# A minibinder for a DUF6879 domain-containing protein

The target was a DUF6879 domain-containing protein from Actinomycetota.

Target sequence: MELISAETRDELFDTFEFEALHLELRDHYATGGGEADKFAAWKAGKPWDEAEYREWMRPWCDKLRAATSSGRVYRDAKLVSEPLSDYHRWGYPLAGMLFEAGQQVRFVPRRLVSTIALPGNDCWVFDRKTVVFNVFNGADDVVERQRYTEPEVVGFCLAAFEAVWELGIPQPEYKPG

Starting binder sequence: SEEEEEIAELREEIEELIDEMRATDDPAERKALRRELYEVAKELQRRLSPEETIELYTIYAEFLSDEDASR

Predicted structure:
């Protein structure tokens, strides 16, 4: 296990060859900066503005389009409790923009995964050989990133991801209710 | 059984790809073979239990480590 910075983790997005998998386990994540402002405004009743959000998301969506057009794959499995938290309800149309940009996004109702062995923390798996866990504190902030290349950890996370993925509902087909 | 035959075929395909990767010095050919290995390993995993998945990626990771040390 190796502790890594956010910058070191971000380098993996530029260097992976085949596939980046993201397993998201939580109903709530702390928001900061411009994300916090948008989420707070939305919670206060501001309508969801597609043009505003498309421009805000454009740098990441452009990166996704470039990656997927070159044959690299992004898959995101979002475990959700139903009814959705405010965070996931706010994020649902944003996930749609990621899906349109080429990220494979599936929503996985938590009621379907009771018997699946899951890792304790959210993780990214790169090229089926590197795992990066995001460790959260009690205020939903990421406070540590742990890189693993040990095969037993990688294989465990891959087994968990694919089991969850198989039960997942593609974002356009998922109905938040 | 049919499932056992499919698993055996995929395992054999992985071994063949590893042999091809060891046989080539061409970086572009090696990259193409890595992509094929990735796809076959992914397909094999769909047929495996969680314990068998861990075993698969133990073999897969050991090959990649040996490849880095294969000089």
């Amino acid at each position: 296990m190796e502790l890594i910075s956010a910058e070191t983790r971000d380098e993996l997005f530029d260097t992976f060859e085949f596939e980046a998998l993201h397993l998201e386990l939580r109903d709530h994540y702390a928001t900061g900066g411009g994300e916090a402002d948008k989420f707070a405004a939305w919670k206060a009743g501001k309508p969801w503005d597609e043009a505003e959000y498309r421009e805000w998301m454009r740098p990441w969506c452009d990166k996704l389009r470039a990656a997927t057009s070159s044959g690299r794959v992004y898959r995101d499995a979002k475990l959700v409790s139903e009814p959705l938290s405010d965070y996931h309800r706010w994020g649902y149309p944003l996930a749609g923009m990621l899906f349109e940009a080429g990220q494979q996004v599936r929503f996985v109702p938590r009621r379907l995964v009771s018997t699946i062995a899951l890792p304790g923390n959210d993780c990214w798996v790169f090229d089926r050989k590197t795992v990066v866990f995001n460790v959260f504190n009690g205020a939903d902030d990421v406070v540590e990133r742990q890189r693993y290349t040990e095969p037993e950890v990688v294989g465990f996370c891959l087994a968990a991801f694919e089991a969850v993925w198989e039960l997942g509902i593609p974002q356009p087909e998922y109905k938040p209710g | 059984s049919e499932e056992e035959e499919e698993i055996a075929e995929l395992r054999e395909e992985i071994e063949e790809l590893i042999d091809e990767m060891r046989a080539t010095d061409d970086p572009a050919e090696r990259k193409a073979l890595r992509r094929e290995l990735y796809e076959v390993a992914k397909e094999l995993q769909r047929r495996l239990s969680p314990e068998e998945t861990i075993e698969l990626y133990t073999i897969y990771a050991e090959f990649l480590s040996d490849e880095d040390a294969s000089r």

Every structure and outcome described here was computed by prediction, and none was measured.

## Y38M, P50Q and Y57M

The candidate with Y38M, P50Q and Y57M was predicted to be a far weaker hit than the running best, the starting design. Binder Tyr38, on helix 2, had hydrogen-bonded to target Glu19. On helix 3, Tyr57 had bonded to target Arg128, while Pro50 only grazed target Ala159. Methionine lacks tyrosine's hydroxyl, but the candidate could not be placed reliably, so the cause remained uncertain.

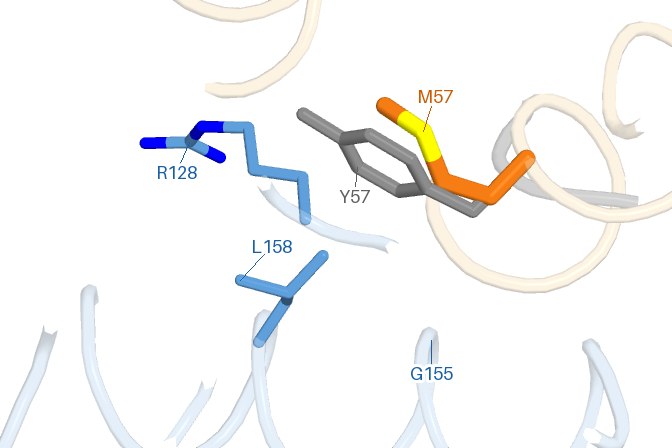
Y57M overlaid on the earlier pose, with the old side chain gray, the new one orange, and target Arg128, Gly155 and Leu158 blue. Here and below, any dashes link polar atoms that lie close in one sampled model; the discussion ignores those that don't recur across predictions.

## R46K, P50Q and Y57M

The R46K, P50Q and Y57M variant was modelled as a weaker binder than the running best, with no dependable placement. Binder Arg46 had made no lasting contact and Pro50 very little, so suspicion fell on losing Tyr57, which had lain against target Arg128, Gly155 and Leu158.

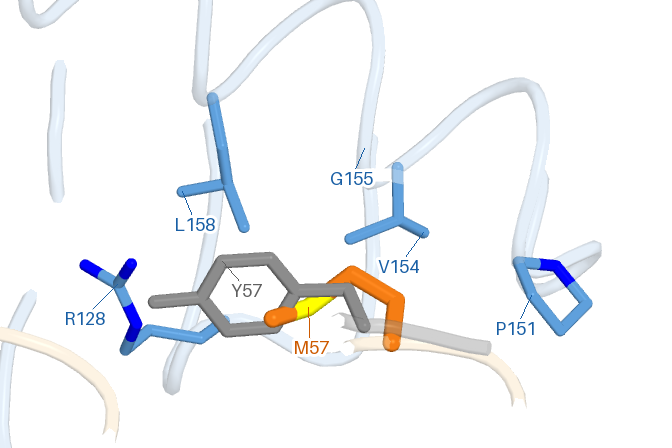
Y57M beside target Arg128, Gly155 and Leu158.

## K42L, Q45S and I54V

With K42L, Q45S and I54V, predicted affinity worsened greatly, and the binding geometry became uncertain. Binder Lys42 had rested against target Arg128, Gln45 had hydrogen-bonded to that arginine and the target's Leu158 backbone, and Ile54 had covered target Glu152, Gly155 and Phe156. The shorter replacements may have fallen short of these partners.

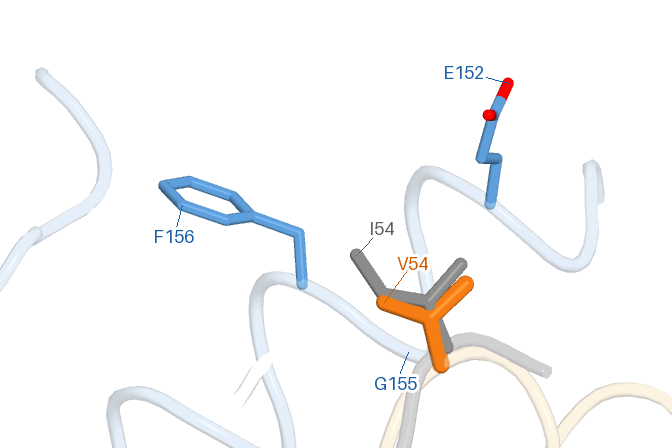
I54V beside target Glu152, Gly155 and Phe156.

## Y38L, I54E and T58F

The binding prediction for Y38L, I54E and T58F was a large loss, without a trustworthy pose. Leucine could not keep binder Tyr38's bond to target Glu19. In the old geometry, I54E would have put an acid near target Glu152, and T58F a bulky ring against target Pro151. Any of these could have contributed.

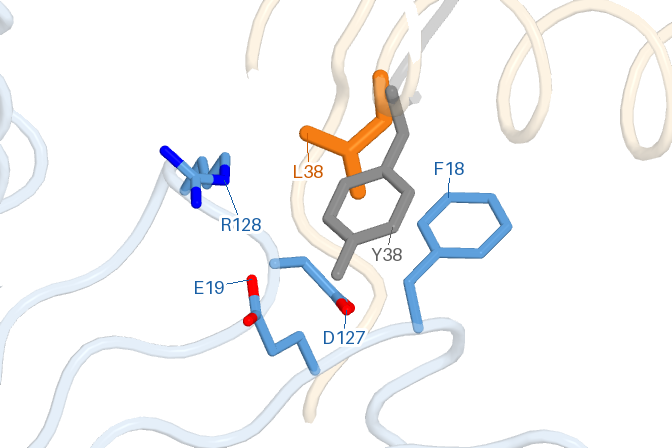
Y38L overlaid on the earlier pose, near target Phe18, Glu19 and Arg128.

## R35Y and Y38I

With R35Y and Y38I, the candidate was expected to bind far less tightly. Binder Arg35 and Tyr38 had both leaned on target Phe18. A rigid ring at 35 or a branched chain at 38 may have fitted that spot poorly, though the new contacts could not be established.

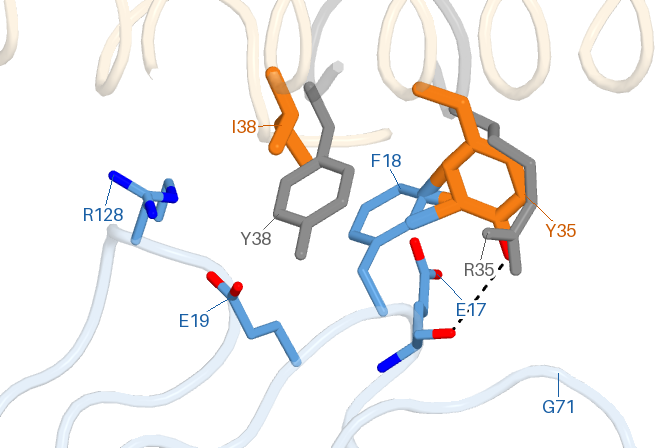
R35Y and Y38I near target Glu17, Phe18, Glu19 and Arg128.

## V40L, K42Q and Y57F

The candidate carrying V40L, K42Q and Y57F was a much weaker predicted hit and found no convincing position. Binder Val40 had no stable target partner, whereas Lys42 and Tyr57 had both met target Arg128. Phenylalanine kept the ring but lacked the hydrogen-bonding hydroxyl, a possible cost that was not tested alone.

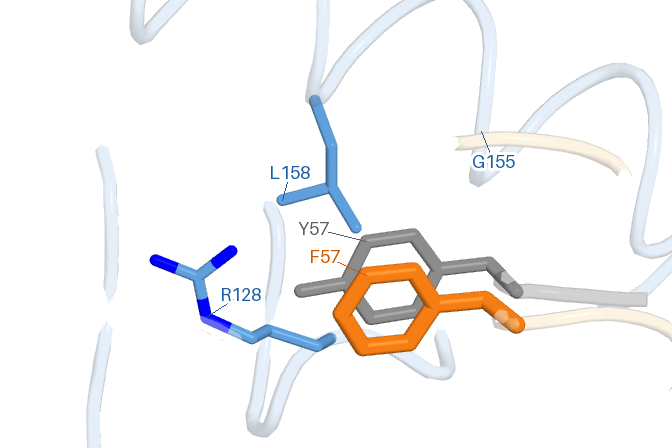
Y57F overlaid on the earlier pose, near target Arg128, Gly155 and Leu158.

## K42R, Q45N, R46K and T53A

The K42R, Q45N, R46K and T53A variant was computed to be a far weaker binder, of uncertain orientation. Although mostly conservative, these changes enlarged a cationic side chain beside target Arg128, shortened the amide that had bonded to it, and trimmed the residue touching target Ala159.

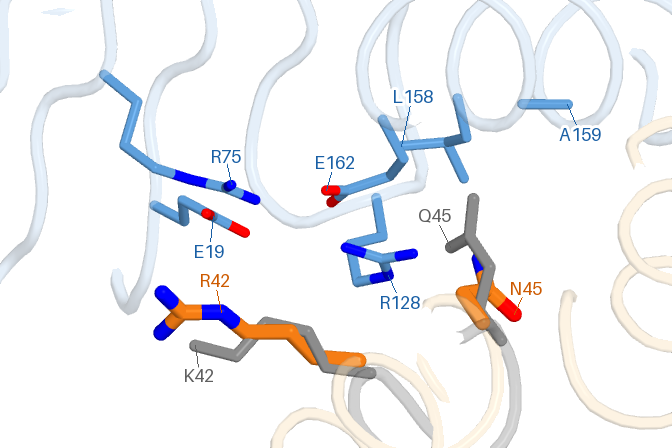
K42R and Q45N near target Glu19, Arg75, Arg128 and Glu162.

## Y38I, I54V and A61L

After Y38I, I54V and A61L, modelled affinity fell steeply, and the starting design remained the running best. The binder lost the hydroxyl serving target Glu19, lost bulk near target Phe156 and gained bulk near target Pro151. No reliable complex emerged to distinguish these effects.

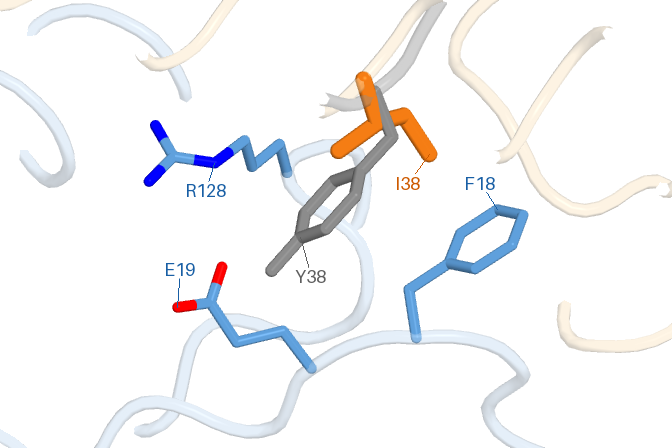
Y38I overlaid on the earlier pose, near target Phe18, Glu19 and Arg128.

## Y38M, R46K and P50Q

The predicted result of Y38M, R46K and P50Q was a large gain in binding, and this candidate became the running best. Binder Met38 lay against target Glu19, Lys46 reached target Glu166, and Gln50 hydrogen-bonded to the backbone of target Ala117, which a proline side chain cannot do. Binder Arg34 traded its salt bridge with target Glu17 for a bond to the target's Asp127 backbone, and binder Gln45 lost its original hydrogen bonds.

Each change had already appeared in a losing candidate alongside Y57M. Keeping Tyr57 therefore seemed important at this stage, perhaps for its bond to target Arg128.

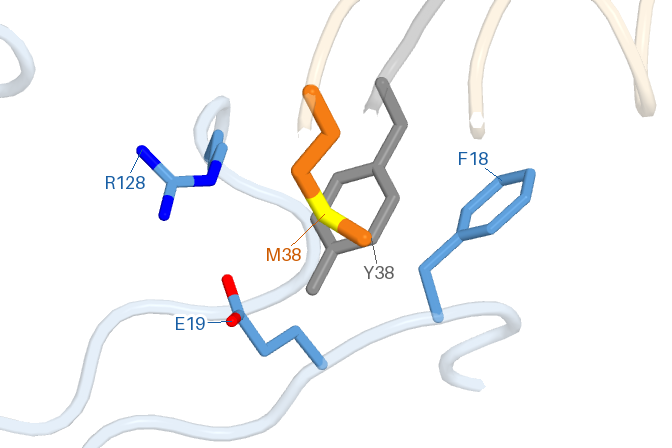
Y38M beside target Phe18, Glu19 and Arg128.

## A41E and Y57M

With A41E and Y57M, the binder was predicted to hold the target more tightly, and both changes were carried forward. Binder Ala41 had made no persistent contact, but Glu41 formed a salt bridge with target Arg128. Binder Met57 gave up the tyrosine's bond to that arginine and settled against target Gly155, Leu158 and Ala159, a helical surface suited to a flexible, nonpolar chain.

Plausibly, Glu41 took over as the arginine's polar partner, making room for a methionine that had previously accompanied only losses.

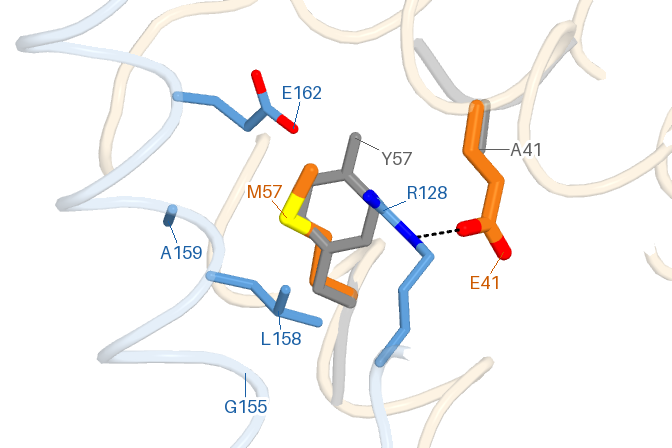
A41E and Y57M near target Arg128, Gly155, Leu158 and Ala159.

## M38S, T53L, M57Y and T58M

The candidate with M38S, T53L, M57Y and T58M was modelled as a far weaker hit than the running best. Binder Met38 had by now spanned target Phe18, Glu19 and Arg128, whereas the small Ser38 held none of them. Binder Leu53 only brushed target Ala159, the restored Tyr57 did not recover its bond to target Arg128, and Met58 kept threonine's partners. The binder also shifted, bringing its Glu41 near the like-charged target Glu162.

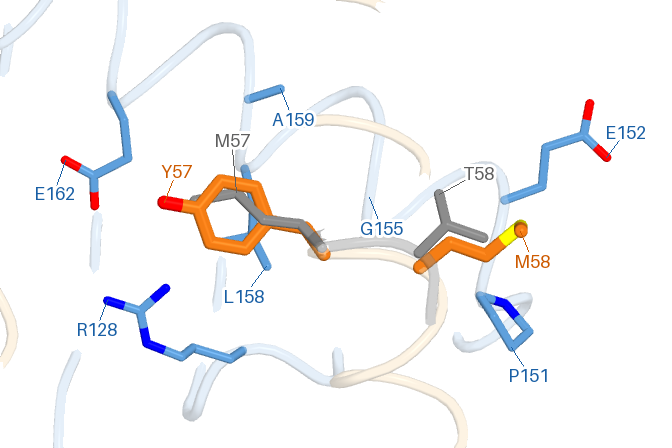
M57Y and T58M near target Pro151, Glu152, Gly155, Leu158 and Glu162.

## R34Y, T53L and A61F

The R34Y, T53L and A61F variant was predicted to be a much weaker binder. Yet binder Tyr34 hydrogen-bonded to target Glu19, Leu53 still met target Ala159, and Phe61 reached target Arg128, Val154, Gly155 and Leu158. Binder Arg35 and Met38 lost target Phe18, while binder Met21 and Arg30 gained it. The rings may have displaced a better arrangement, but the contacts did not clearly explain the loss.

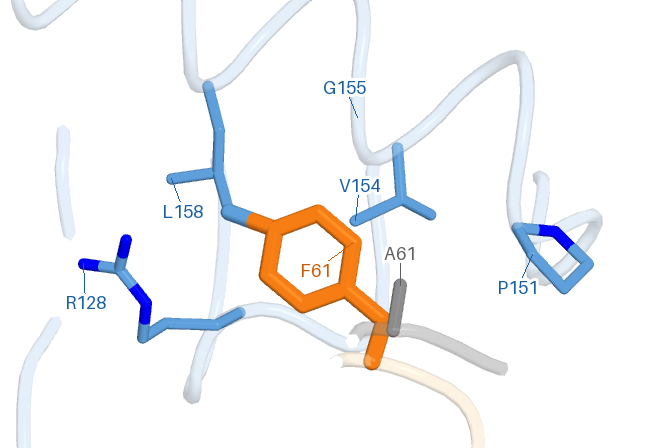
A61F among target Arg128, Pro151, Val154, Gly155 and Leu158.

## K42Q, E62R and S65Q

With K42Q, E62R and S65Q, computed affinity improved, giving a new running best. Binder Lys42 had formed a salt bridge with target Glu19 but also sat near the positive target Arg75. Neutral Gln42 shed both attraction and repulsion and only skimmed the surface. Binder Arg62 stayed against target Pro151, while Gln65 hydrogen-bonded to the backbones of target Lys129 and Thr149, which the shorter serine had not engaged. Added reach and charge relief may both have helped.

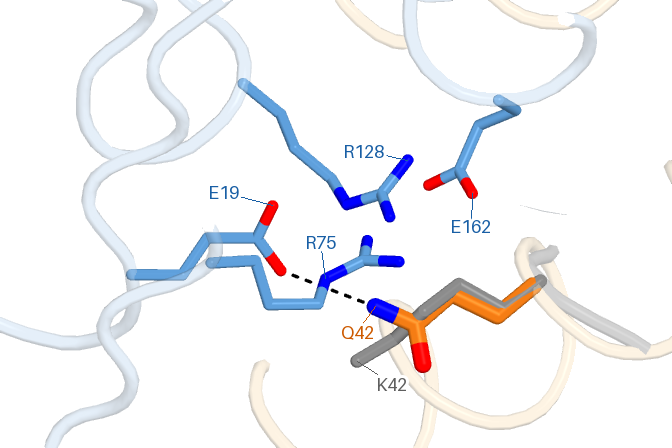
K42Q near target Glu19, Arg75, Arg128 and Glu162.

## R35D, Q50L and L64H

The computed outcome for R35D, Q50L and L64H was a large loss of binding, with no credible docking. Binder Arg35 had lain against target Phe18, and Leu64 against target Arg128 and Lys129, contacts that a short acid and a polar ring might reproduce poorly. Leucine also could not maintain binder Gln50's hydrogen bond to target Ala117.

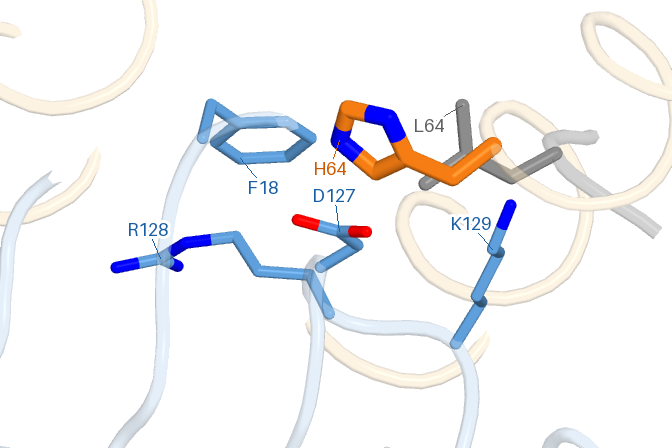
L64H near target Phe18, Asp127, Arg128 and Lys129.

## R34Q, Q42N, Q45V and Y60V

With R34Q, Q42N, Q45V and Y60V, the candidate was expected to bind more tightly, and all four changes entered the running best. Binder Gln34 kept target Phe18, losing both the bond to target Asp127 and a like-charge approach to target Lys129. Binder Asn42 and the Met38 backbone each gained a hydrogen bond to target Arg128.

Binder Val45 still touched target Glu162, although positions 45 and 46 both let go of target Glu166. Position 60 had no firm contact before or after. Better pairing of Arg128 and less repulsion may have outweighed the losses.

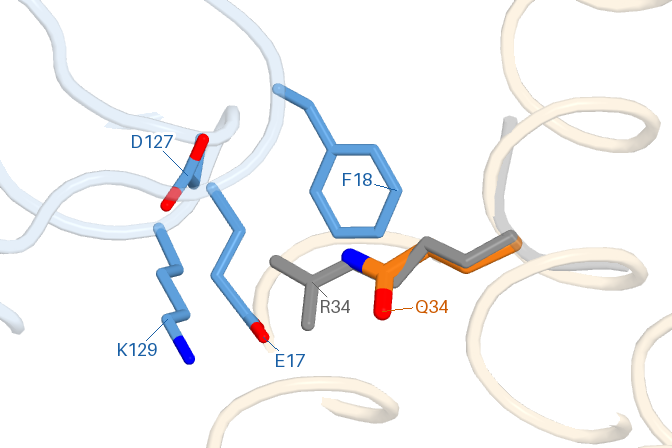
R34Q near target Glu17, Phe18, Asp127 and Lys129.

## K31V and T58D

The candidate with K31V and T58D was a far weaker hit in prediction. Binder Val31 preserved the contact with target Phe18, but Asp58 placed a negative charge beside target Glu152, where neutral threonine had rested. The bond from the binder's Met38 backbone to target Arg128 also disappeared. Repulsion was a likely contributor, though T58D was not tested alone.

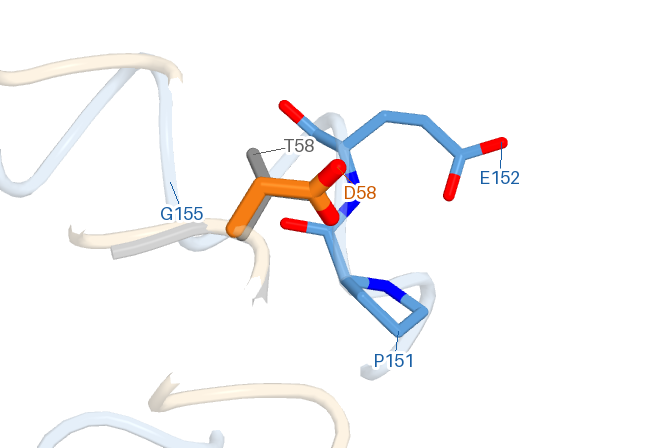
T58D beside target Pro151, Glu152 and Gly155.

## R35E and E41F

The R35E and E41F variant was computed to be a far weaker binder and could not be positioned with confidence. Phenylalanine could not replace binder Glu41's salt bridge with target Arg128, and R35E reversed a charge beside target Phe18, which is flanked by acidic residues. Either could have been costly.

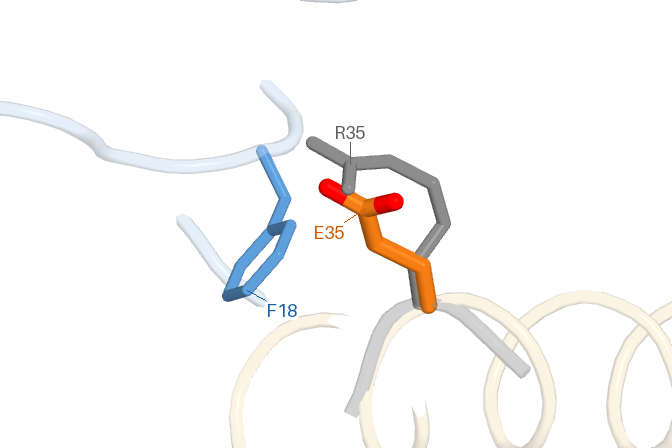
R35E beside target Phe18.

## What the predictions favored

The best design overall carried R34Q, Y38M, A41E, K42N, Q45V, R46K, P50Q, Y57M, Y60V, E62R and S65Q. It was predicted to bind far better than the start, through a confidently modelled interface.

Final binder sequence: SEEEEEIAELREEIEELIDEMRATDDPAERKALQRELMEVENELVKRLSQEETIELMTIVARFLQDEDASR

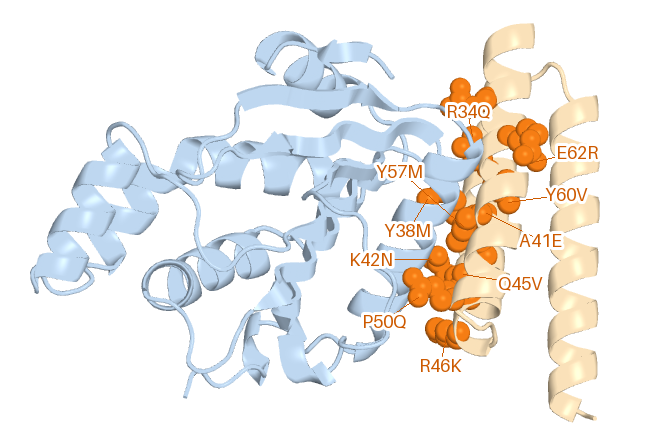
The final complex, with the target pale blue, the binder pale orange, and side chains that differ from the start as orange spheres.

On binder helix 2, the predictions favored surrounding target Arg128 with an acid at 41, a short neutral amide at 42 and a flexible methionine at 38. Binder Lys31, Gln34, Arg35 and Met38 together covered target Phe18.

On helix 3, they favored nonpolar or small neutral side chains at 53, 54, 57, 58 and 61, facing the target helix from Pro151 to Ala159. Methionine at 57 was favored only with Glu41 present. Glutamines at 50 and 65 bonded to the target backbone, and Leu64 lay against target Arg128 and Lys129. In the final model, binder Arg62 and Asp68 formed salt bridges with target Glu152 and Lys129, respectively.

The predictions disfavored candidates that removed the polar partners of target Arg128, put acids at binder positions 35, 54 or 58, used serine, leucine or isoleucine at 38, or enlarged Ala61. Because changes always came in groups, these preferences were inferred from combinations, and the most consistent was for a well-paired Arg128 flanked by close nonpolar packing.